Side-chain substitutions in a minibinder for L-threonylcarbamoyladenylate synthase

The target is L-threonylcarbamoyladenylate synthase from unclassified Candidatus Saccharibacteria.

Target sequence: MNDAFTEITDALVNKGIAVVRTDTIYGIIALASRQRAVEKVYAAKRRDPSKQCIILIPGSGSVREHSATIAKYSAPDQPPTSIIVPATNEHEWLLRGGNTIAYRVVRDEFLKKVVQAVGPVIAPSANPEGLPPARTIEEAKAYFGDMVDAYIDGGEVPTDVQASRIIEVHPDGSVTVIRS

Starting binder sequence: SRRILRALRLVLELIRRYLEYRDNGGEGWDDDYDRDDRRGREYTEEDDARNFRFFIYLFFRLLRQ

A model of the two together, with the target as the first chain:
């Protein structure tokens, strides 16, 4: 393991969870397809088991049932956008009792390569619940210690970085802006 | 002493950010959202006590690494 790509892909596929800078902030991530890894993220964060995570995907085609909708609202000339859509066949450990689910198309080239290689990931912010999100890998290591299998240093997140836009697209196609 | 100062700076910055985050209900800082409650996070004295104990734990863990 002598580069970041190898380190994070090995952690996600063979170990469990990683911390990496996303398009916005540091996330603590796991393969969405791996229930045990997802539960490790919830345990590390002490996250409310009913609270969903945003799922990062490499492209709109990853979600066949909503690919056109996700493509429409993920255009490159728009800000990073998390898109809430009606649930279809997602795993219960992702839905956690809900009937919708949120996706975001990854724009960061490094992270896009990772998720293309290993599959979609949950990516909640890298912090225990109720505490401020990590802005450096040093802060993330302080929070999580040896609970995380790989820490990928992406530098310091500037204080003026804005959270992603969040919209909900309803079954009838109407759109509600949750956070602009 | 350099290790002590680095650990202290990190923990104090996290405490400063926690107070600001708490006072603003956590809004606008992360990609996480709570679909069931959009009014922001409500913090109690018990939350503060727990979180400050965690910050103390972090400080000593950083000294031991």

All structures and binding effects described here are predicted by computation, and none is an experimental measurement.

1. The first candidate makes the binder substitutions Asp31Glu, in the loop, and Asn51His, in helix 2, and is predicted to impair binding. Glu31 keeps the aspartate's hydrogen bonds to target Thr24 and Ser164 and its salt bridges to Arg104 and Arg179, although its packing shifts. His51 touches target Gly130 as well as Leu131. These contacts do not explain the setback, and the starting design remains the current lead.

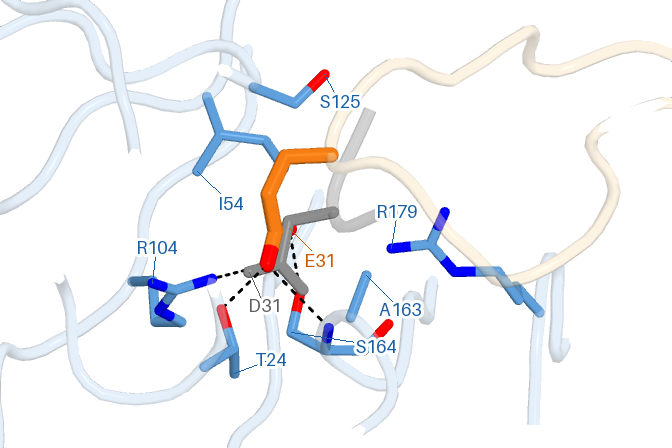
Asp31Glu, with the old side chain gray, the new one orange, and target residues including Thr24, Arg104 and Arg179 blue. The close-ups each come from a single predicted structure, whose polar contacts are dashed; some don't hold up in repeat predictions, and the text doesn't count them.

2. Trp29Glu and Asp30Gly, both in the loop, are predicted to improve binding. The bulky Trp29 only grazes the target, whereas Glu29 rests against target Pro133. Gly30 gives up the aspartate's contact with that proline but keeps the backbone hydrogen bond to target Arg179. A less bulky, more flexible loop may settle more easily, though neither substitution can be credited alone. Both are carried forward.

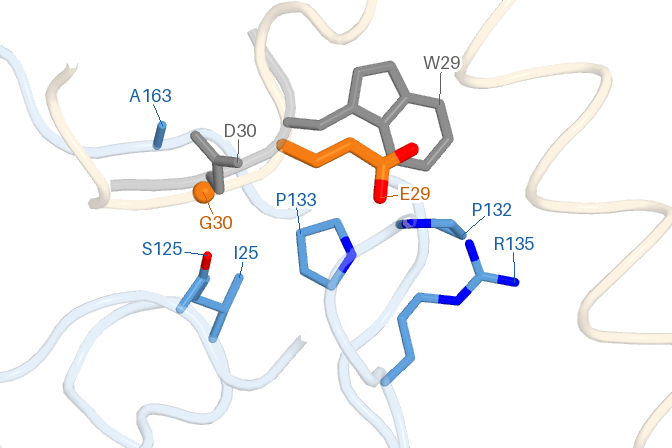
Trp29Glu and Asp30Gly near target Ile25, Pro133 and Arg135.

3. Pairing Asp31Glu with Leu58Ile in helix 2 is predicted to improve binding. Glu31 holds on to target Thr24 and Arg104 but loses the hydrogen bonds to Ser164. Ile58, like the leucine, lies against target Ala142 and Tyr143. The contacts show no clear source of the gain, and the contrast with candidate 1 suggests that the accompanying substitution or the altered loop matters. This candidate becomes the current lead.

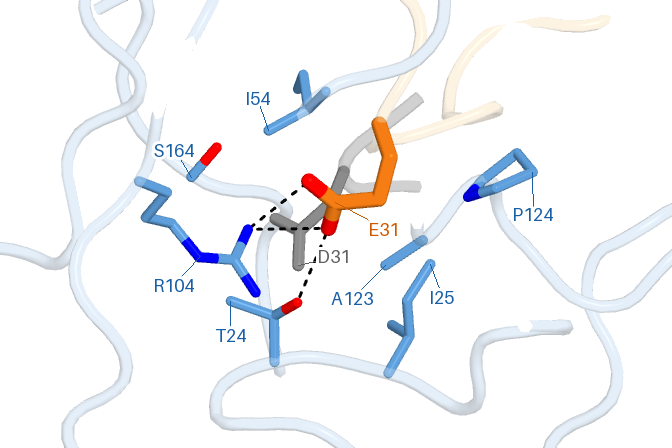
Asp31Glu among target Thr24, Arg104 and Ser164.

4. With Tyr18Phe in helix 1 and Phe55Leu in helix 2, the prediction is impaired binding. Phe18 covers target Leu131 and Pro132 as the tyrosine does, and binder position 55 only brushes Leu131 with either side chain. Elsewhere, binder Asp32 and Arg41 approach like charges on target Glu129 and Lys51, which might contribute. Neither substitution is kept.

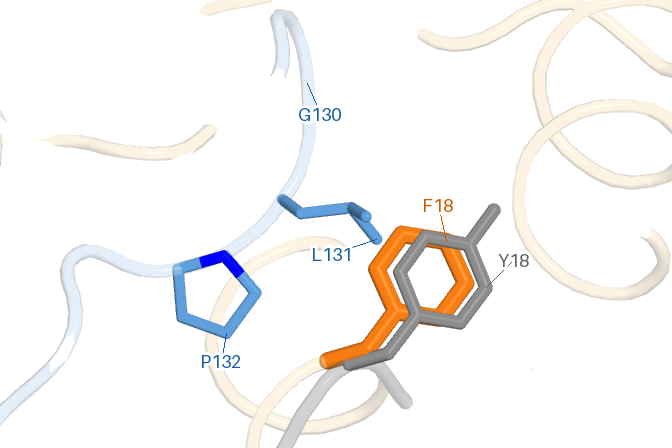
Tyr18Phe beside target Gly130, Leu131 and Pro132.

5. Gly30Asp in the loop and Phe52Leu in helix 2 leave predicted binding about the same. Binder position 30 bonds to target Arg179 through its backbone, which either residue can supply. Position 52 has no lasting contact with the target before or after. The current lead stands.

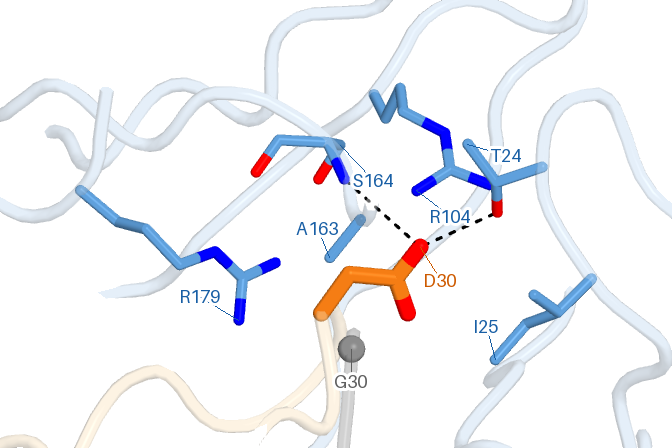
Gly30Asp with target Ala163, Ser164 and Arg179.

6. Combining Glu13Arg and Tyr18Phe in helix 1 has little predicted effect on binding. The charge reversal trades a salt bridge with target Arg135 for bridges with Glu139 and Glu156, so this mixed surface appears to accept either charge. Phe18 again preserves the ring's packing, suggesting that the hydroxyl matters little. The pair is not adopted.

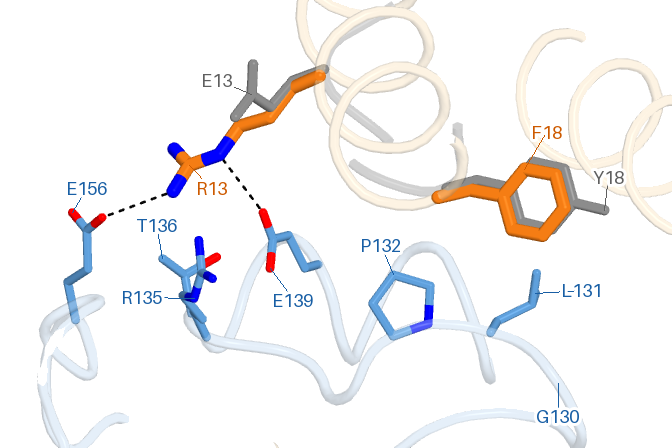
Glu13Arg and Tyr18Phe with target Leu131, Pro132, Arg135, Glu139 and Glu156.

7. The loop substitutions Gly30Tyr and Asp32Glu are predicted to be roughly neutral. Tyr30 leans on target Pro133 but loses the backbone bond to Arg179. Glu32, replacing a loosely engaged aspartate, makes its own backbone bond to target Arg179 and a salt bridge to Arg47. The added contacts bring no evident advantage, and the current lead is retained.

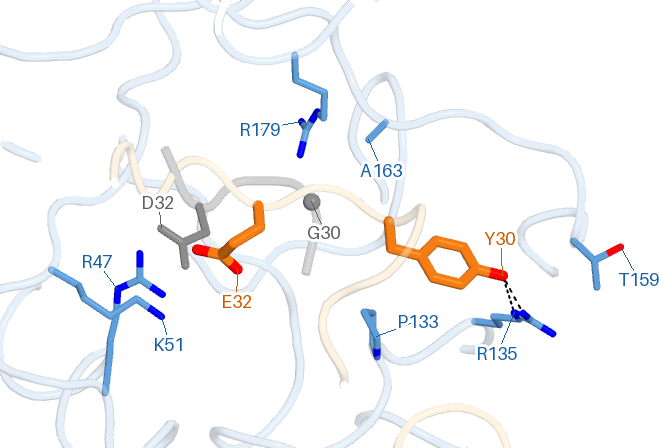
Gly30Tyr and Asp32Glu near target Arg47, Pro133 and Arg179.

8. Gly30Asp together with Arg35Glu, also in the loop, makes little difference to predicted binding. Asp30 preserves the backbone bond to target Arg179. Glu35 loses the arginine's salt bridge to target Glu168 and finds no new partner, which suggests that this bridge contributes little. Neither substitution goes forward.

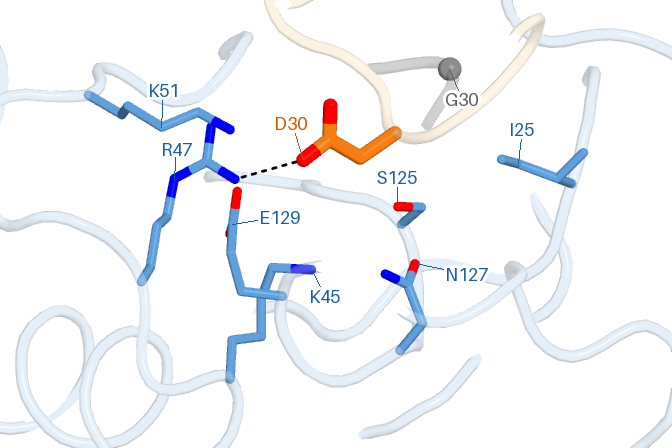
Gly30Asp with target Lys45, Arg47 and Lys51.

9. Tyr21Arg in helix 1 and Glu31Phe in the loop are predicted to impair binding. Binder Tyr21 lies across the target loop from Gly130 to Pro133, a surface the arginine only skims. Phe31 cannot reproduce the glutamate's polar bonds to target Thr24 and Arg104, and binder Gly30 loses its bond to target Arg179. Either site could account for the decline, and the candidate is set aside.

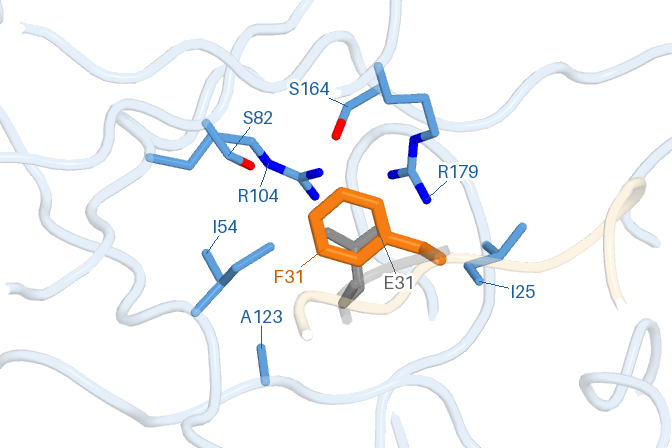
Glu31Phe with target Ile25, Arg104 and Arg179.

10. When Glu13Arg in helix 1 joins Asn51His in helix 2, predicted binding is essentially unchanged. Arg13 pairs with target Glu139 in place of the old bridge to Arg135, while His51 keeps the contact with target Leu131 and adds Gly130. Histidine thus seems tolerable in this setting, so it cannot simply be blamed for candidate 1. The current lead stays.

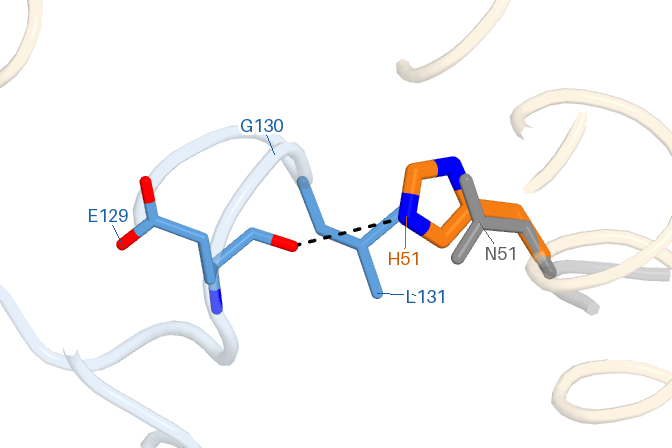
Asn51His beside target Glu129, Gly130 and Leu131.

11. Arg3Lys in helix 1 and Arg35Glu in the loop are predicted neither to improve nor to impair binding appreciably. Neither side chain at binder position 3 steadily engages the target. The salt bridge to target Glu168 again disappears without apparent cost, perhaps because water solvates the separated charges well. The pair is not retained.

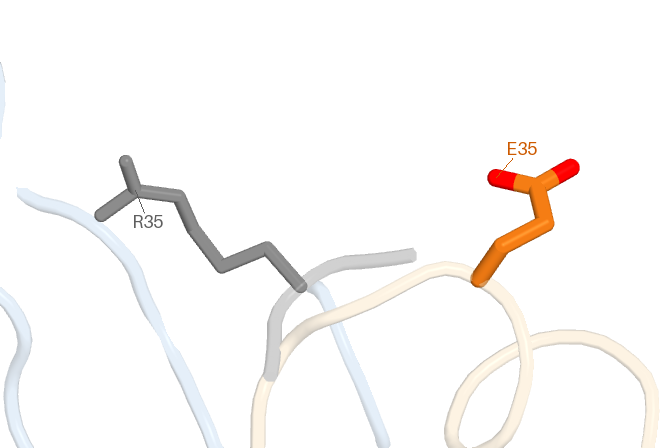
Arg35Glu, with the old binder overlaid on the new pose and no target residue near enough to draw.

12. The loop pair Glu31Asn and Tyr33Arg leaves predicted binding about level. Asn31 exchanges the bonds to target Thr24 and Arg104 for a backbone bond to Arg179. Arg33 gives up the tyrosine's hydrogen bond to target Gln52 and its packing against Ile84, Ala102 and Ile166. The contacts do not explain why these losses cost so little. The current lead is unchanged.

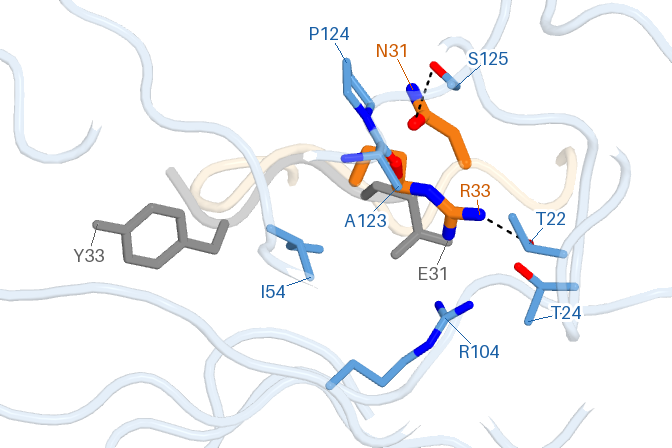
Glu31Asn and Tyr33Arg near target Thr24, Ile54 and Arg104, with the old binder overlaid on the new pose.

13. Introducing Arg17Leu in helix 1 and Arg35His in the loop is predicted to impair binding. Binder Arg17 forms a salt bridge with target Glu139, bonds to the Pro133 backbone and lies along Pro132 and Arg135. Leucine keeps only the packing against Arg135. His35 loses the bridge to target Glu168, but candidates 8 and 11 tolerate that loss, making Arg17Leu the likelier cause. Both are dropped.

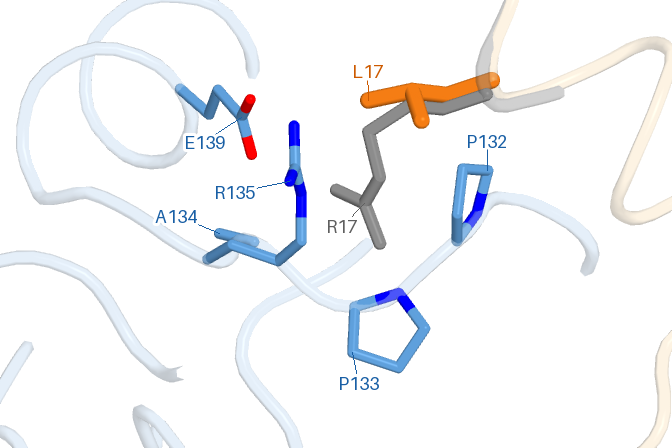
Arg17Leu facing target Pro132, Pro133, Arg135 and Glu139.

14. Glu29Gln in the loop and Phe54Asn in helix 2 are predicted to impair binding severely. Binder Phe54 covers a hydrophobic patch of target Pro128, Leu131 and Tyr143, whereas the small, polar asparagine bonds to target Arg46 and the Glu129 backbone. Binder Tyr43 and Asn51 also lose their holds on target Gly130 and Leu131, respectively. Uncovering the patch is a plausible cause, although Gln29 also forfeits a salt bridge to target Lys51. The candidate is discarded.

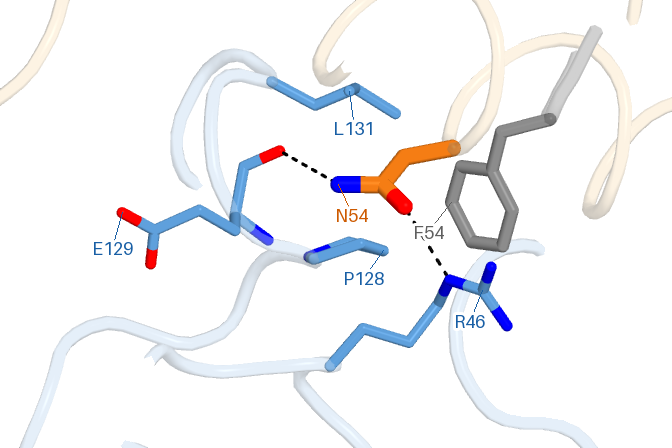
Phe54Asn with target Arg46, Pro128, Glu129 and Leu131, the old binder overlaid on the new pose.

15. For the loop substitutions Tyr33Trp and Tyr43Val, the prediction is impaired binding. Trp33 still meets target Ile84 and Ile166 but loses Gln52 and Ala102. Val43, short and lacking a hydroxyl, loses both the packing against target Gly130 and the hydrogen bond to its backbone. Since candidate 12 tolerates replacing Tyr33, Tyr43Val may matter more, though it is not tested alone. Neither is kept.

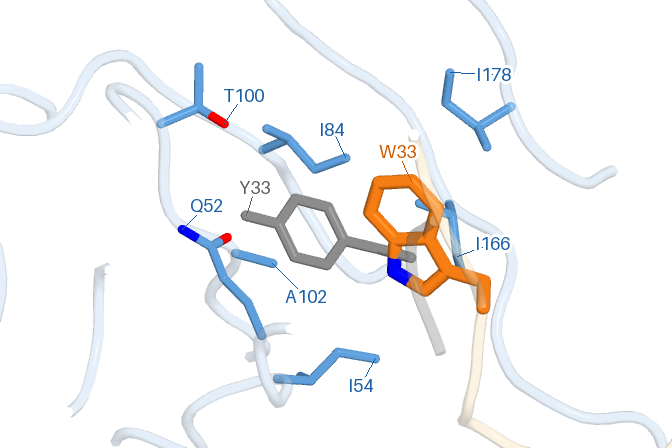
Tyr33Trp among target Gln52, Ile84, Ala102 and Ile166.

16. Glu31Asp and Asp32Ser, neighbours in the loop, produce no clear change in predicted binding. Asp31 leaves target Thr24 and Arg104 for salt bridges with Lys45 and Arg47 and a hydrogen bond to Ser125, so the new partners may compensate for the old. Ser32, like the aspartate it replaces, makes only glancing contact. The current lead holds.

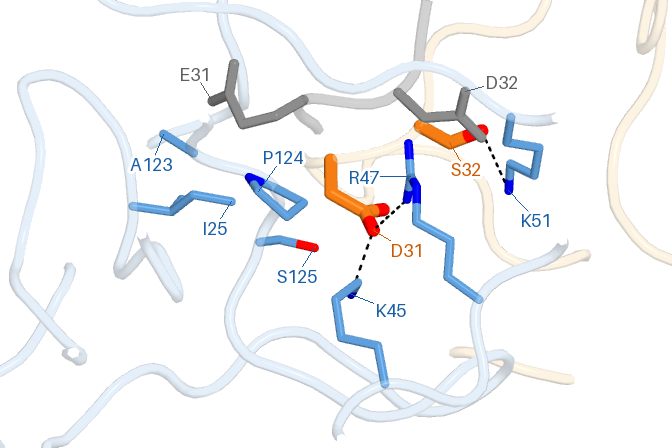
Glu31Asp and Asp32Ser near target Lys45, Arg47, Lys51 and Ser125.

The best design overall is candidate 3, which carries Trp29Glu, Asp30Gly, Asp31Glu and Leu58Ile and is predicted to bind better than the starting design.

Final binder sequence: SRRILRALRLVLELIRRYLEYRDNGGEGEGEDYDRDDRRGREYTEEDDARNFRFFIYIFFRLLRQ

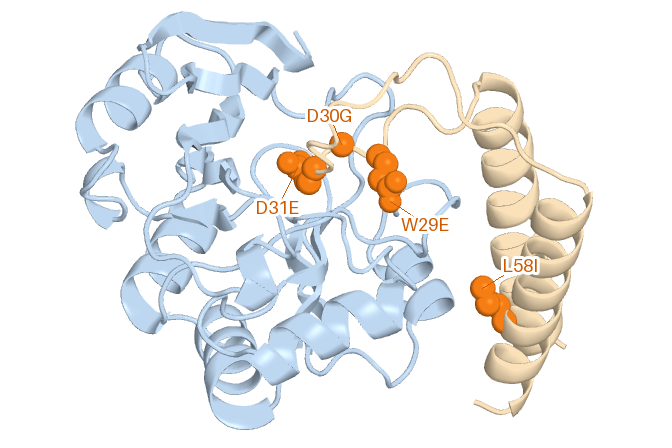
The whole final complex, with the target pale blue, the binder pale orange and the side chains that differ from the start as orange spheres.

The predictions favor a binder that covers the target's Pro128 to Pro133 loop and the nearby helix with aromatic and aliphatic side chains. On the binder, that means Phe54 over the hydrophobic patch, Tyr21 and Tyr43 along the target loop, an aromatic ring at position 18, and Ile58 against target Ala142 and Tyr143. They also favor binder Arg17, which combines packing, a hydrogen bond and a salt bridge. Because the substitutions come in pairs, these individual roles remain inferences.

In the binder loop, the favored combination is Glu29 and Gly30 with an acidic or polar residue at position 31. Binder positions 13, 30, 32 and 35 accept quite different side chains with little predicted effect, and an added salt bridge does not guarantee a gain. The changes to avoid are those that accompany impaired predicted binding: leucine at 17, arginine at 21, phenylalanine at 31, valine at 43 and, above all, a small polar residue in place of Phe54.